The Ig-like V-type domain of human TREM-1 (triggering receptor expressed on myeloid cells 1) posed a problem of mixed chemistry. The site lay mostly on β-strands, where acidic and basic side chains sat among aromatic and aliphatic ones, so a nanobody had to cover nonpolar surface without stranding charges. All structures and binding outcomes here were computed, not measured.

Target: EEKYELKEGQTLDVKCDYTLEKFASSQKAWQIIRDGEMPKTLACTERPSKNSHPVQVGRIILEDYHDHGLLRVRMVNLQVEDSGLYQCVIYQPPKEPHMLFDRIRLVVT

Starting nanobody: EVQLVESGGGVVQPGRSLRLSCAASGFFFSIWDMHWVRQAPGKGLEWIGYIDDEDNTEYNPSLKSLVTISRDDSTNTLYLQMNSLRAEDTAIYYCAKPGGGNGNPYNLEGLKYWGKGTLVTVSS

Co-folded model of the target and the binder:
């Protein structure tokens, strides 16, 4: 996991690379991981995932750039309670989610 | 492959201005925070500042009056404007890109990709 330290009010801005051809239309999700629980999906793209079309769920904005093979995840106006462990995945139930890179430990102070 | 190439360095007289450029390639430049860092002879790295994808900037407080960072996403180019240069501004100037995510702007360890730098010498 990689640690990101940010202050309240700042924006977390994560770029999650994926294999362009294989996953362009796949649904992508931003998930939080809590001890002893299944990962919880906080936001996901549409099915099929739309190119360069922001999806906003509360303070979370997902934007999937098919031409660059990249999902951009922003969490705006961070609060201390946003601290936690997060992952960026290809969301493909009933299969297990496919992680796109190392989990992120967010620390908001 | 991420490549960053700085240019515009050289010898300038004290009190003059200089604009440095950084040509970026191999990544989606327009959505990344981009940073400038400098290293004076015999000294450690000194973070100068960054610019985000919406052109918001943040600067090292000790350098804020000297520098302006800008970007041109149509040419994938980052700029550093320096004014009223002094002998202590002599340094190698680097542009740098964060790794995954934009990270903490005050943590140089998060800057994963660096150019080779361009030397600025302020001398009378």
């Amino acid at each position: 996991e990689e640690k990101y330290e940010l202050k309240e009010g700042q924006t977390l801005d994560v770029k999650c690379d994926y294999t362009l051809e294989k996953f362009a239309s796949s649904q992508k999700a931003w998930q939080i991981i809590r001890d002893g629980e299944m990962p919880k999906t906080l936001a996901c793209t549409e099915r099929p995932s739309k190119n360069s079309h922001p999806v906003q769920v509360g303070r979370i904005i997902l934007e999937d750039y098919h031409d660059h093979g990249l999902l951009r995840v922003r969490m705006v106006n961070l609060q201390v309670e946003d601290s936690g462990l997060y992952q960026c995945v290809i969301y493909q139930p009933p299969k297990e989610p496919h992680m796109l890179f190392d989990r992120i430990r967010l620390v908001v102070t | 492959e991420v490549q960053l190439v700085e240019s515009g360095g050289g010898v300038v007289q004290p009190g003059r201005s200089l604009r440095l450029s950084c040509a970026a390639s191999g990544f989606f430049f327009s959505i990344w925070d981009m940073h400038w860092v400098r290293q004076a002879p015999g000294k450690g790295l000194e973070w100068i500042g960054y610019i985000d994808d919406e052109d918001n900037t943040e600067y090292n407080p000790s350098l804020k009056s000297l520098v302006t960072i800008s970007r041109d996403d149509s040419t994938n180019t980052l700029y550093l404007q320096m004014n009223s240069l002094r002998a202590e501004d002599t340094a190698i100037y680097y542009c740098a890109k964060p790794g995954g995510g934009n990270g903490n702007p005050y943590n140089l360890e998060g800057l994963k990709y660096w150019g080779k730098g361009t030397l600025v010498t302020v001398s009378s």

Numbering is sequential along each chain, and every substitution was in the binder. Initially, Phe28, Ile31 and Trp32 of CDR1 covered the target's Lys15, Tyr65, His68, Leu70 and Arg72. Asp53 of CDR2 paired with that arginine, close to the like charge of target Asp13, while CDR3 made backbone hydrogen bonds to target Tyr4 and Asp13.

## Round 1: positions 31 and 102

With Ile31→Val and Asn102→Ser, computed binding went down slightly, and neither was kept. Valine no longer reached target Leu70 and Arg72. The pose shifted, and the backbone bond to target Asp13 passed from binder residue 102 to Gly101. Either substitution could have been responsible.

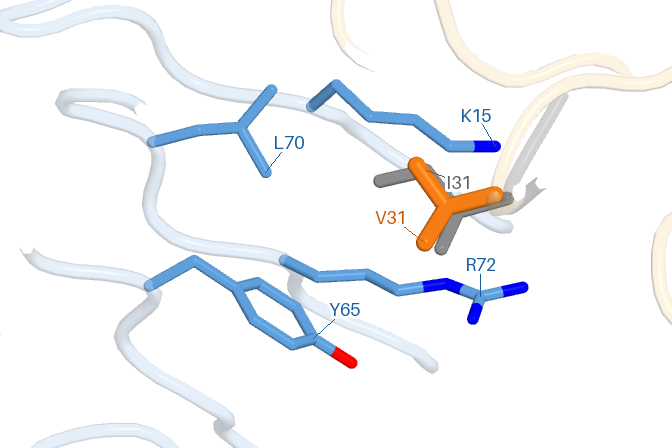
Ile31→Val (old side chain gray, new orange) beside target Lys15, Tyr65, Leu70 and Arg72 (blue). The close-ups each come from a single predicted structure, whose polar contacts are dashed; a bond that most other predictions lack is treated as absent in the text.

## Round 2: three CDR3 positions

Gly99→Lys, Gly101→Val and Asn104→Leu slightly improved the modelled interface, giving a new working design. In a shifted pose, Lys99 formed salt bridges with target Glu2 and Asp102 and leaned on target Phe101. Val101 exchanged glycine's hydrogen bond for packing against target Tyr4 and Val14, and Leu104 met target Tyr4 and Leu6. All three looked chemically well matched, though their contributions could not be separated.

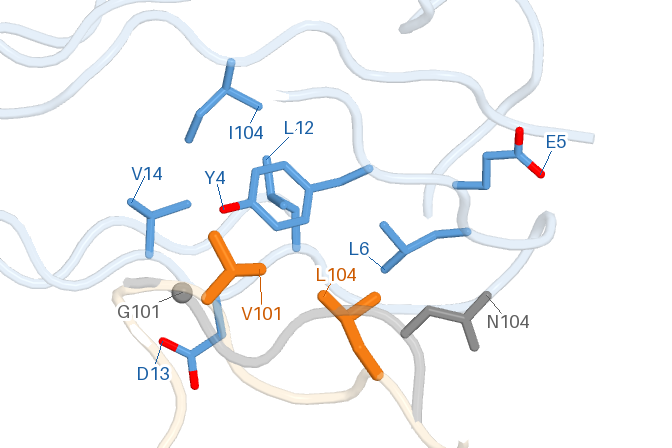
Gly101→Val and Asn104→Leu near target Tyr4, Leu6 and Val14.

## Round 3: four CDR3 positions

Lys99→Asn, Val101→Met, Asn102→Trp and Leu104→Trp were predicted to weaken binding greatly and were discarded. The nanobody could not be placed reliably, leaving no contacts to interpret. Three larger side chains may have crowded the loop just as it lost a charge.

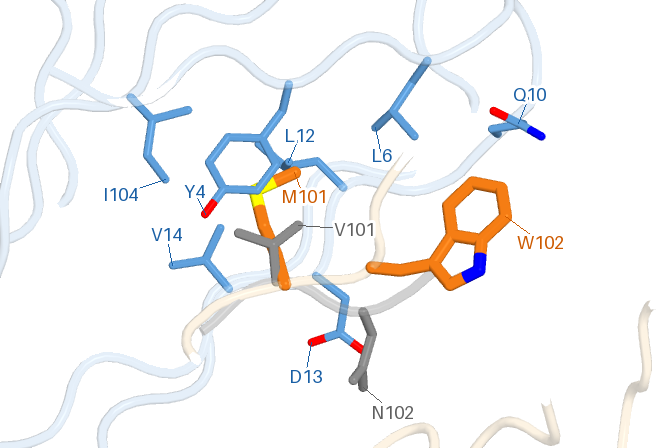
Val101→Met and Asn102→Trp with target Tyr4, Leu12, Asp13 and Val14.

## Round 4: position 110

Gly110→Lys outperformed the working design in silico and was carried forward. Where glycine had made no lasting contact, this CDR3 lysine hydrogen-bonded to the backbone of target Lys3 and lay against Tyr4, a natural use of a long aliphatic stem with a polar tip. The binder's Lys99 lost both salt bridges, suggesting that they were not indispensable.

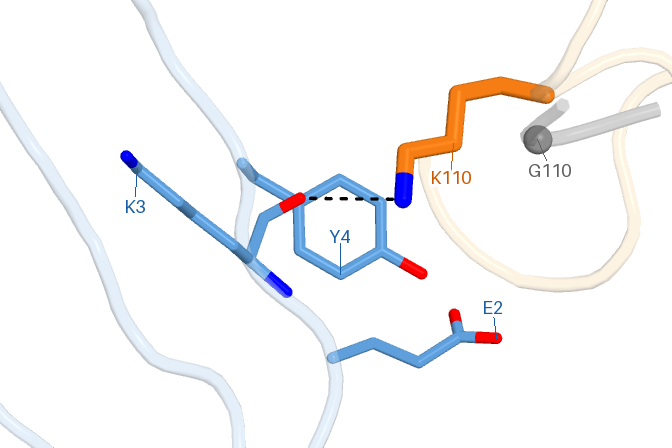
Gly110→Lys beside target Glu2, Lys3 and Tyr4.

## Round 5: two glutamates

Computed binding fell steeply with Gly100→Glu and Val101→Glu, and both were dropped. Glu101 found a salt bridge with target Lys15, but gave up valine's nonpolar packing and sat near the negative charge of target Asp13. The pose moved, breaking the backbone pairing of binder residues 100 and 102 with target Lys15 and Asp13. One ion pair was probably poor compensation.

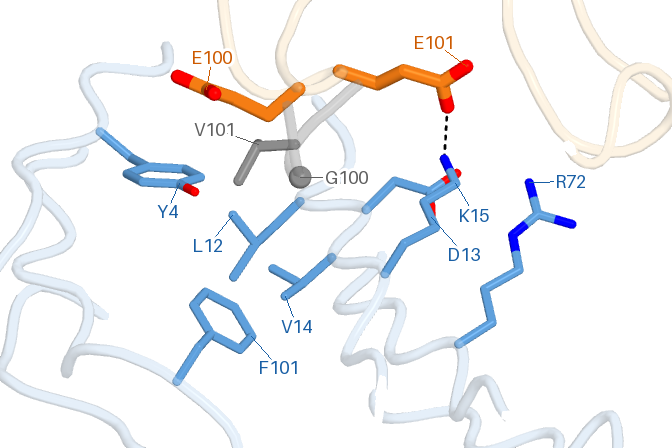
Gly100→Glu and Val101→Glu among target Tyr4, Asp13, Val14 and Lys15.

## Round 6: isoleucine at 101

The Val101→Ile variant was predicted to bind more weakly, so valine stayed. Isoleucine still touched target Tyr4 and Val14 and added target Leu12, Phe101 and Ile104, so the contacts alone did not explain the loss. Perhaps this hydrophobic patch had little room for another carbon.

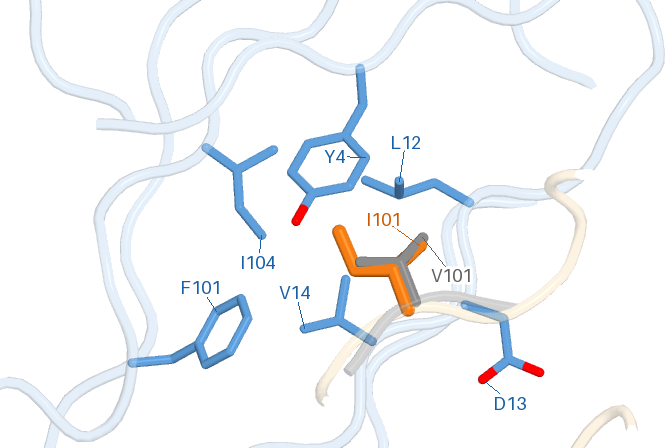
Val101→Ile against target Tyr4, Leu12, Val14, Phe101 and Ile104.

## Round 7: position 31

Ile31→Val alone left computed binding essentially unchanged and was not adopted. Valine preserved the backbone hydrogen bond to target Lys15 and the packing with Lys15 and Arg72, trading target Leu70 for Tyr65. Either branched side chain apparently served.

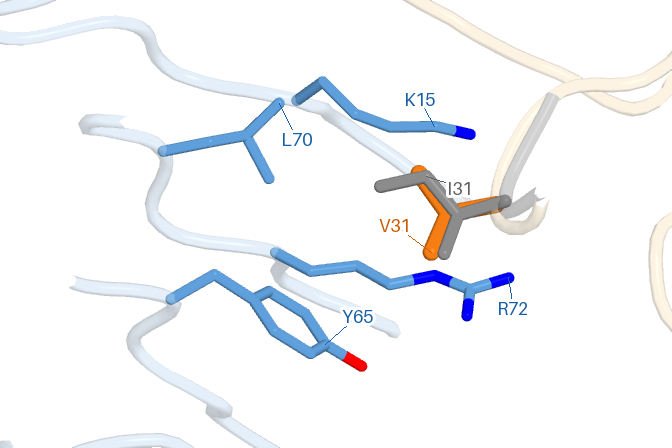
Ile31→Val with target Lys15, Tyr65, Leu70 and Arg72.

## Round 8: a tyrosine and three basic residues

The modelled interface deteriorated with Phe28→Tyr, Lys99→Arg, Asn102→Lys and Lys110→Arg, and the working design stood. Tyr28 and Arg110 reproduced their predecessors' contacts, while Arg99 only grazed target Phe101. Lys102 held the backbone pairing with target Asp13 but lost asparagine's additional hydrogen bond, and the binder's Leu104 left target Tyr4. No single cause stood out.

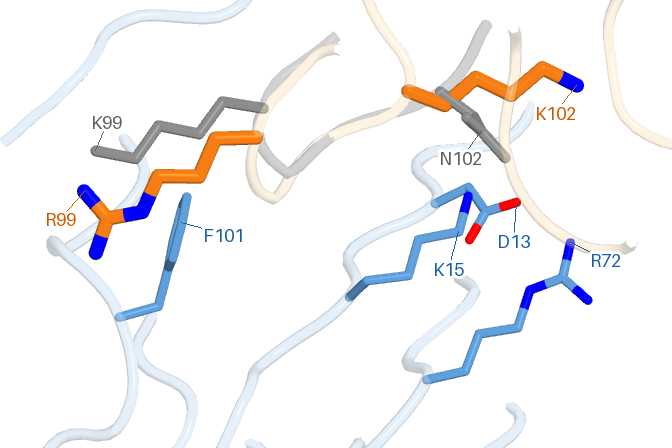
Asn102→Lys and Lys99→Arg near target Asp13, Lys15 and Phe101.

## Round 9: two neighbouring pairs

Ile31→Val, Trp32→Tyr, Asn102→Ser and Gly103→Ile were predicted to strengthen binding, and all four entered the working design. Val31 and Tyr32 both rested on target Lys15. Ser102 kept the backbone pairing with target Asp13 while its other hydrogen bond went to Lys15, and Ile103 found no stable partner.

Elsewhere, the binder's Lys99 regained its salt bridge with target Asp102 and Val101 reached target Ile104, although Leu104 slipped off target Tyr4. The gain may have reflected better seating of CDR3 as a whole.

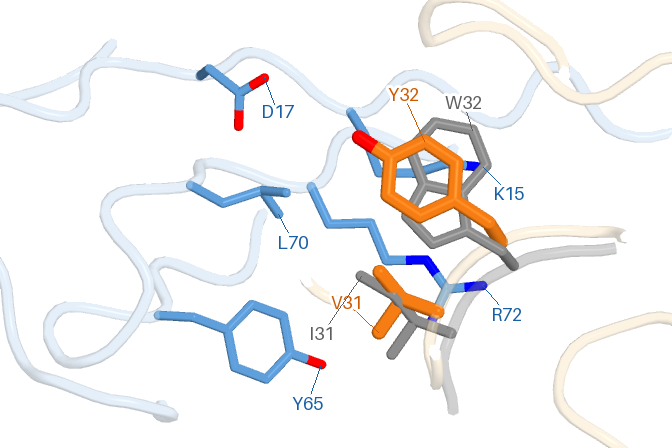
Ile31→Val and Trp32→Tyr around target Lys15, Asp17 and Leu70.

## Round 10: position 108

Leu108→Ile made no appreciable difference in silico, and leucine remained. Neither isomer engaged the target steadily, and new contacts from the binder's Val31 to target Tyr65 and Arg72 brought no evident benefit.

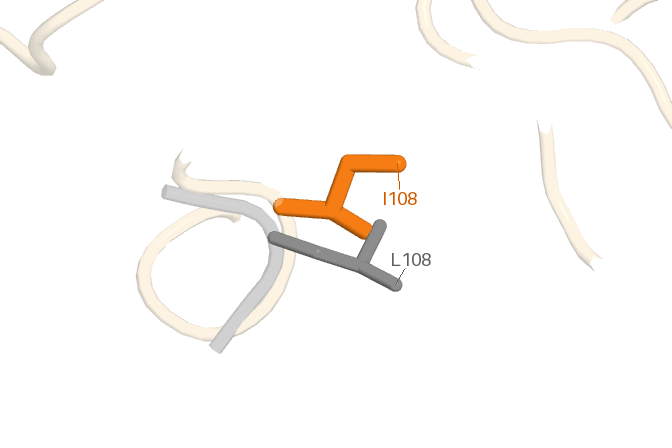
Leu108→Ile, with no target residue near enough to draw.

## Round 11: three tyrosines and a glutamine

Val31→Tyr, Lys99→Gln, Gly100→Tyr and Lys110→Tyr underperformed badly in silico and were rejected. No trustworthy pose emerged. Two interacting lysines were gone, and an aromatic ring may not have fitted where Gly100 had paired with the backbone of target Lys15.

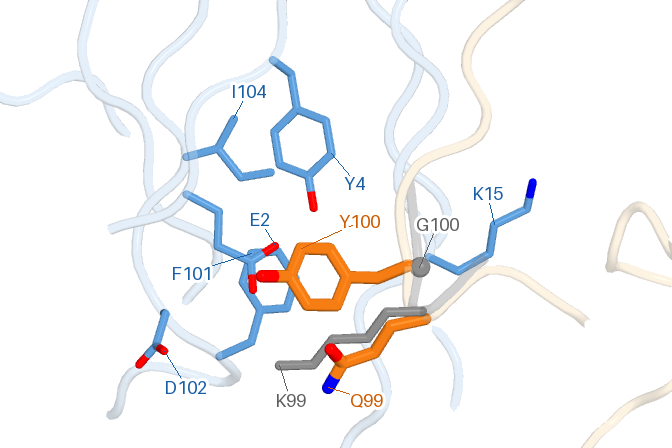
Gly100→Tyr and Lys99→Gln with target Tyr4, Lys15, Phe101 and Asp102.

## Round 12: four charge changes

Val31→Asp, Gly100→Glu, Val101→Lys and Lys110→Tyr sent computed binding sharply down, and none was retained. The binding geometry was again too uncertain to read. Charging two valines that had packed against the target was plausibly costly, as was replacing Gly100.

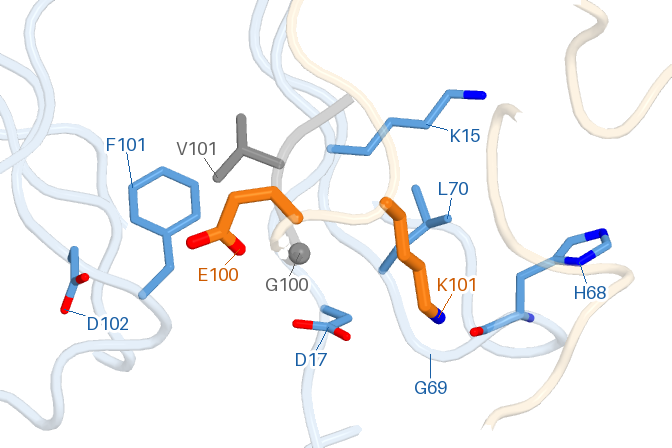
Val101→Lys and Gly100→Glu, with the old binder laid onto the new pose, near target Lys15, Asp17, His68 and Phe101.

## Round 13: methionine at 101

With Val101→Met, the modelled interface deteriorated severely, so valine was kept. Methionine occupied much the same hydrophobic patch, gaining target Leu12 and losing target Phe101. Its neighbours suffered, however: Lys99 let go of target Phe101 and Asp102, and Ser102 lost its hydrogen bond to target Lys15. Together with the isoleucine result, this suggested that size and shape mattered here beyond hydrophobicity.

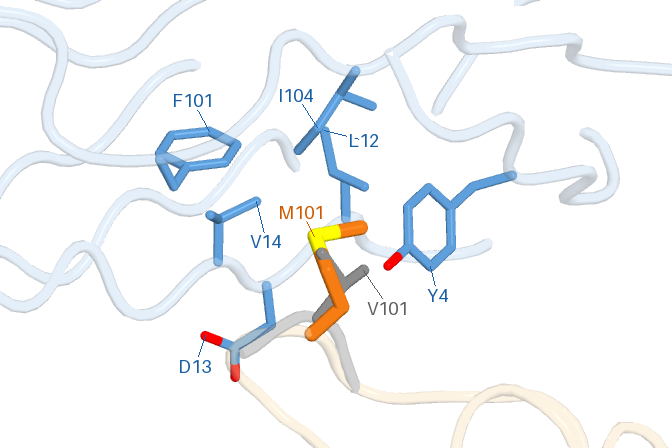
Val101→Met amid target Tyr4, Leu12, Val14, Phe101 and Ile104.

## Round 14: positions 30, 99, 107 and 108

A variant with Ser30→Ala, Lys99→Asp, Asn107→Asp and Leu108→Ile was predicted to bind more weakly and was set aside. Of these positions, only 99 touched the target consistently. Aspartate still met target Phe101 but could not form the salt bridge with target Asp102, making charge reversal the likeliest, though unproven, cause.

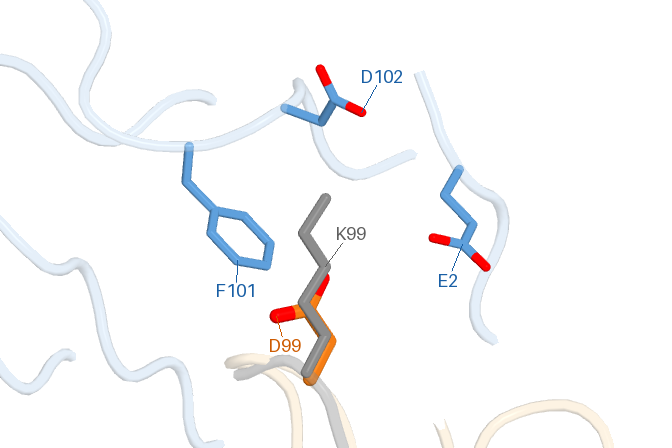
Lys99→Asp beside target Glu2, Phe101 and Asp102.

## Round 15: positions 28, 102, 104 and 110

Computed binding dropped heavily with Phe28→Tyr, Ser102→Thr, Leu104→Asn and Lys110→Gln, leaving the working design unchanged. The substituted positions largely kept their contacts, while the binder's Val31 lost target Lys15 and Val101 lost target Ile104. These modest differences hardly accounted for so large a fall.

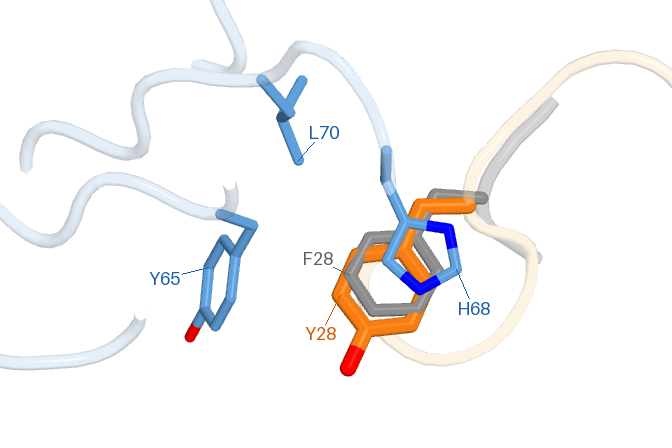
Phe28→Tyr against target Tyr65, His68 and Leu70.

## Round 16: positions 28 and 102

With Phe28→Tyr and Ser102→Lys, the nanobody was predicted to bind slightly more tightly, and both were kept. Tyr28 stayed on target Tyr65 and His68 but left Leu70. Lys102 retained the backbone pairing with target Asp13 and lay against it, where opposite charges may have helped, although no salt bridge appeared. Serine's hydrogen bond to target Lys15 went, while the binder's Gly100 gained one. Both substitutions had been in the unsuccessful round 8 set, a reminder that a group's outcome need not apply to each member.

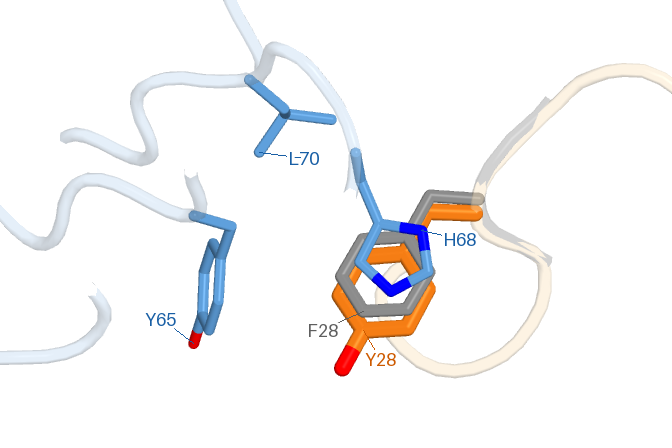
Phe28→Tyr next to target Tyr65, His68 and Leu70.

## What the predictions favored

Round 16 gave the best design, with a confidently modelled interface and far better computed binding than the start.

Final nanobody: EVQLVESGGGVVQPGRSLRLSCAASGFYFSVYDMHWVRQAPGKGLEWIGYIDDEDNTEYNPSLKSLVTISRDDSTNTLYLQMNSLRAEDTAIYYCAKPKGVKILPYNLEKLKYWGKGTLVTVSS

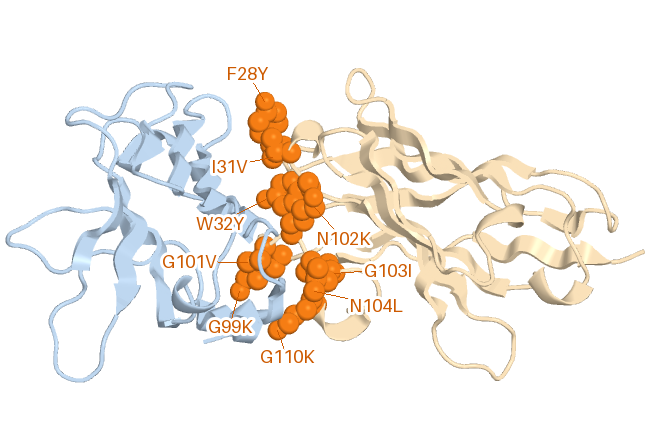
The final complex, with the target pale blue, the binder pale orange and side chains that differ from the start as orange spheres.

The predictions favored a CDR3 that paired its backbone with target Lys15 and Asp13 through positions 100 and 102. Position 102 managed this with asparagine, serine or lysine in successive working designs. Every set that replaced Gly100 fared far worse, though that change was never isolated. Between them, position 101 did best with a compact valine against target Tyr4, Val14, Phe101 and Ile104.

Around this core, the clearest single gain came from lysine at 110, reaching target Lys3 and Tyr4. Lysines at 99 and 112 complemented target Asp102 and Glu2, Leu104 covered target Leu6, and Asp53 paired with target Arg72. CDR1 was well served by aromatics at 28 and 32 and valine or isoleucine at 31, over the target surface around Lys15 and Tyr65.

The predictions argued most directly against anything larger than valine at 101. From combined substitutions, they also cautioned against a charge there, a bulky or acidic residue at 100, and removing the positive charges at 99 and 110.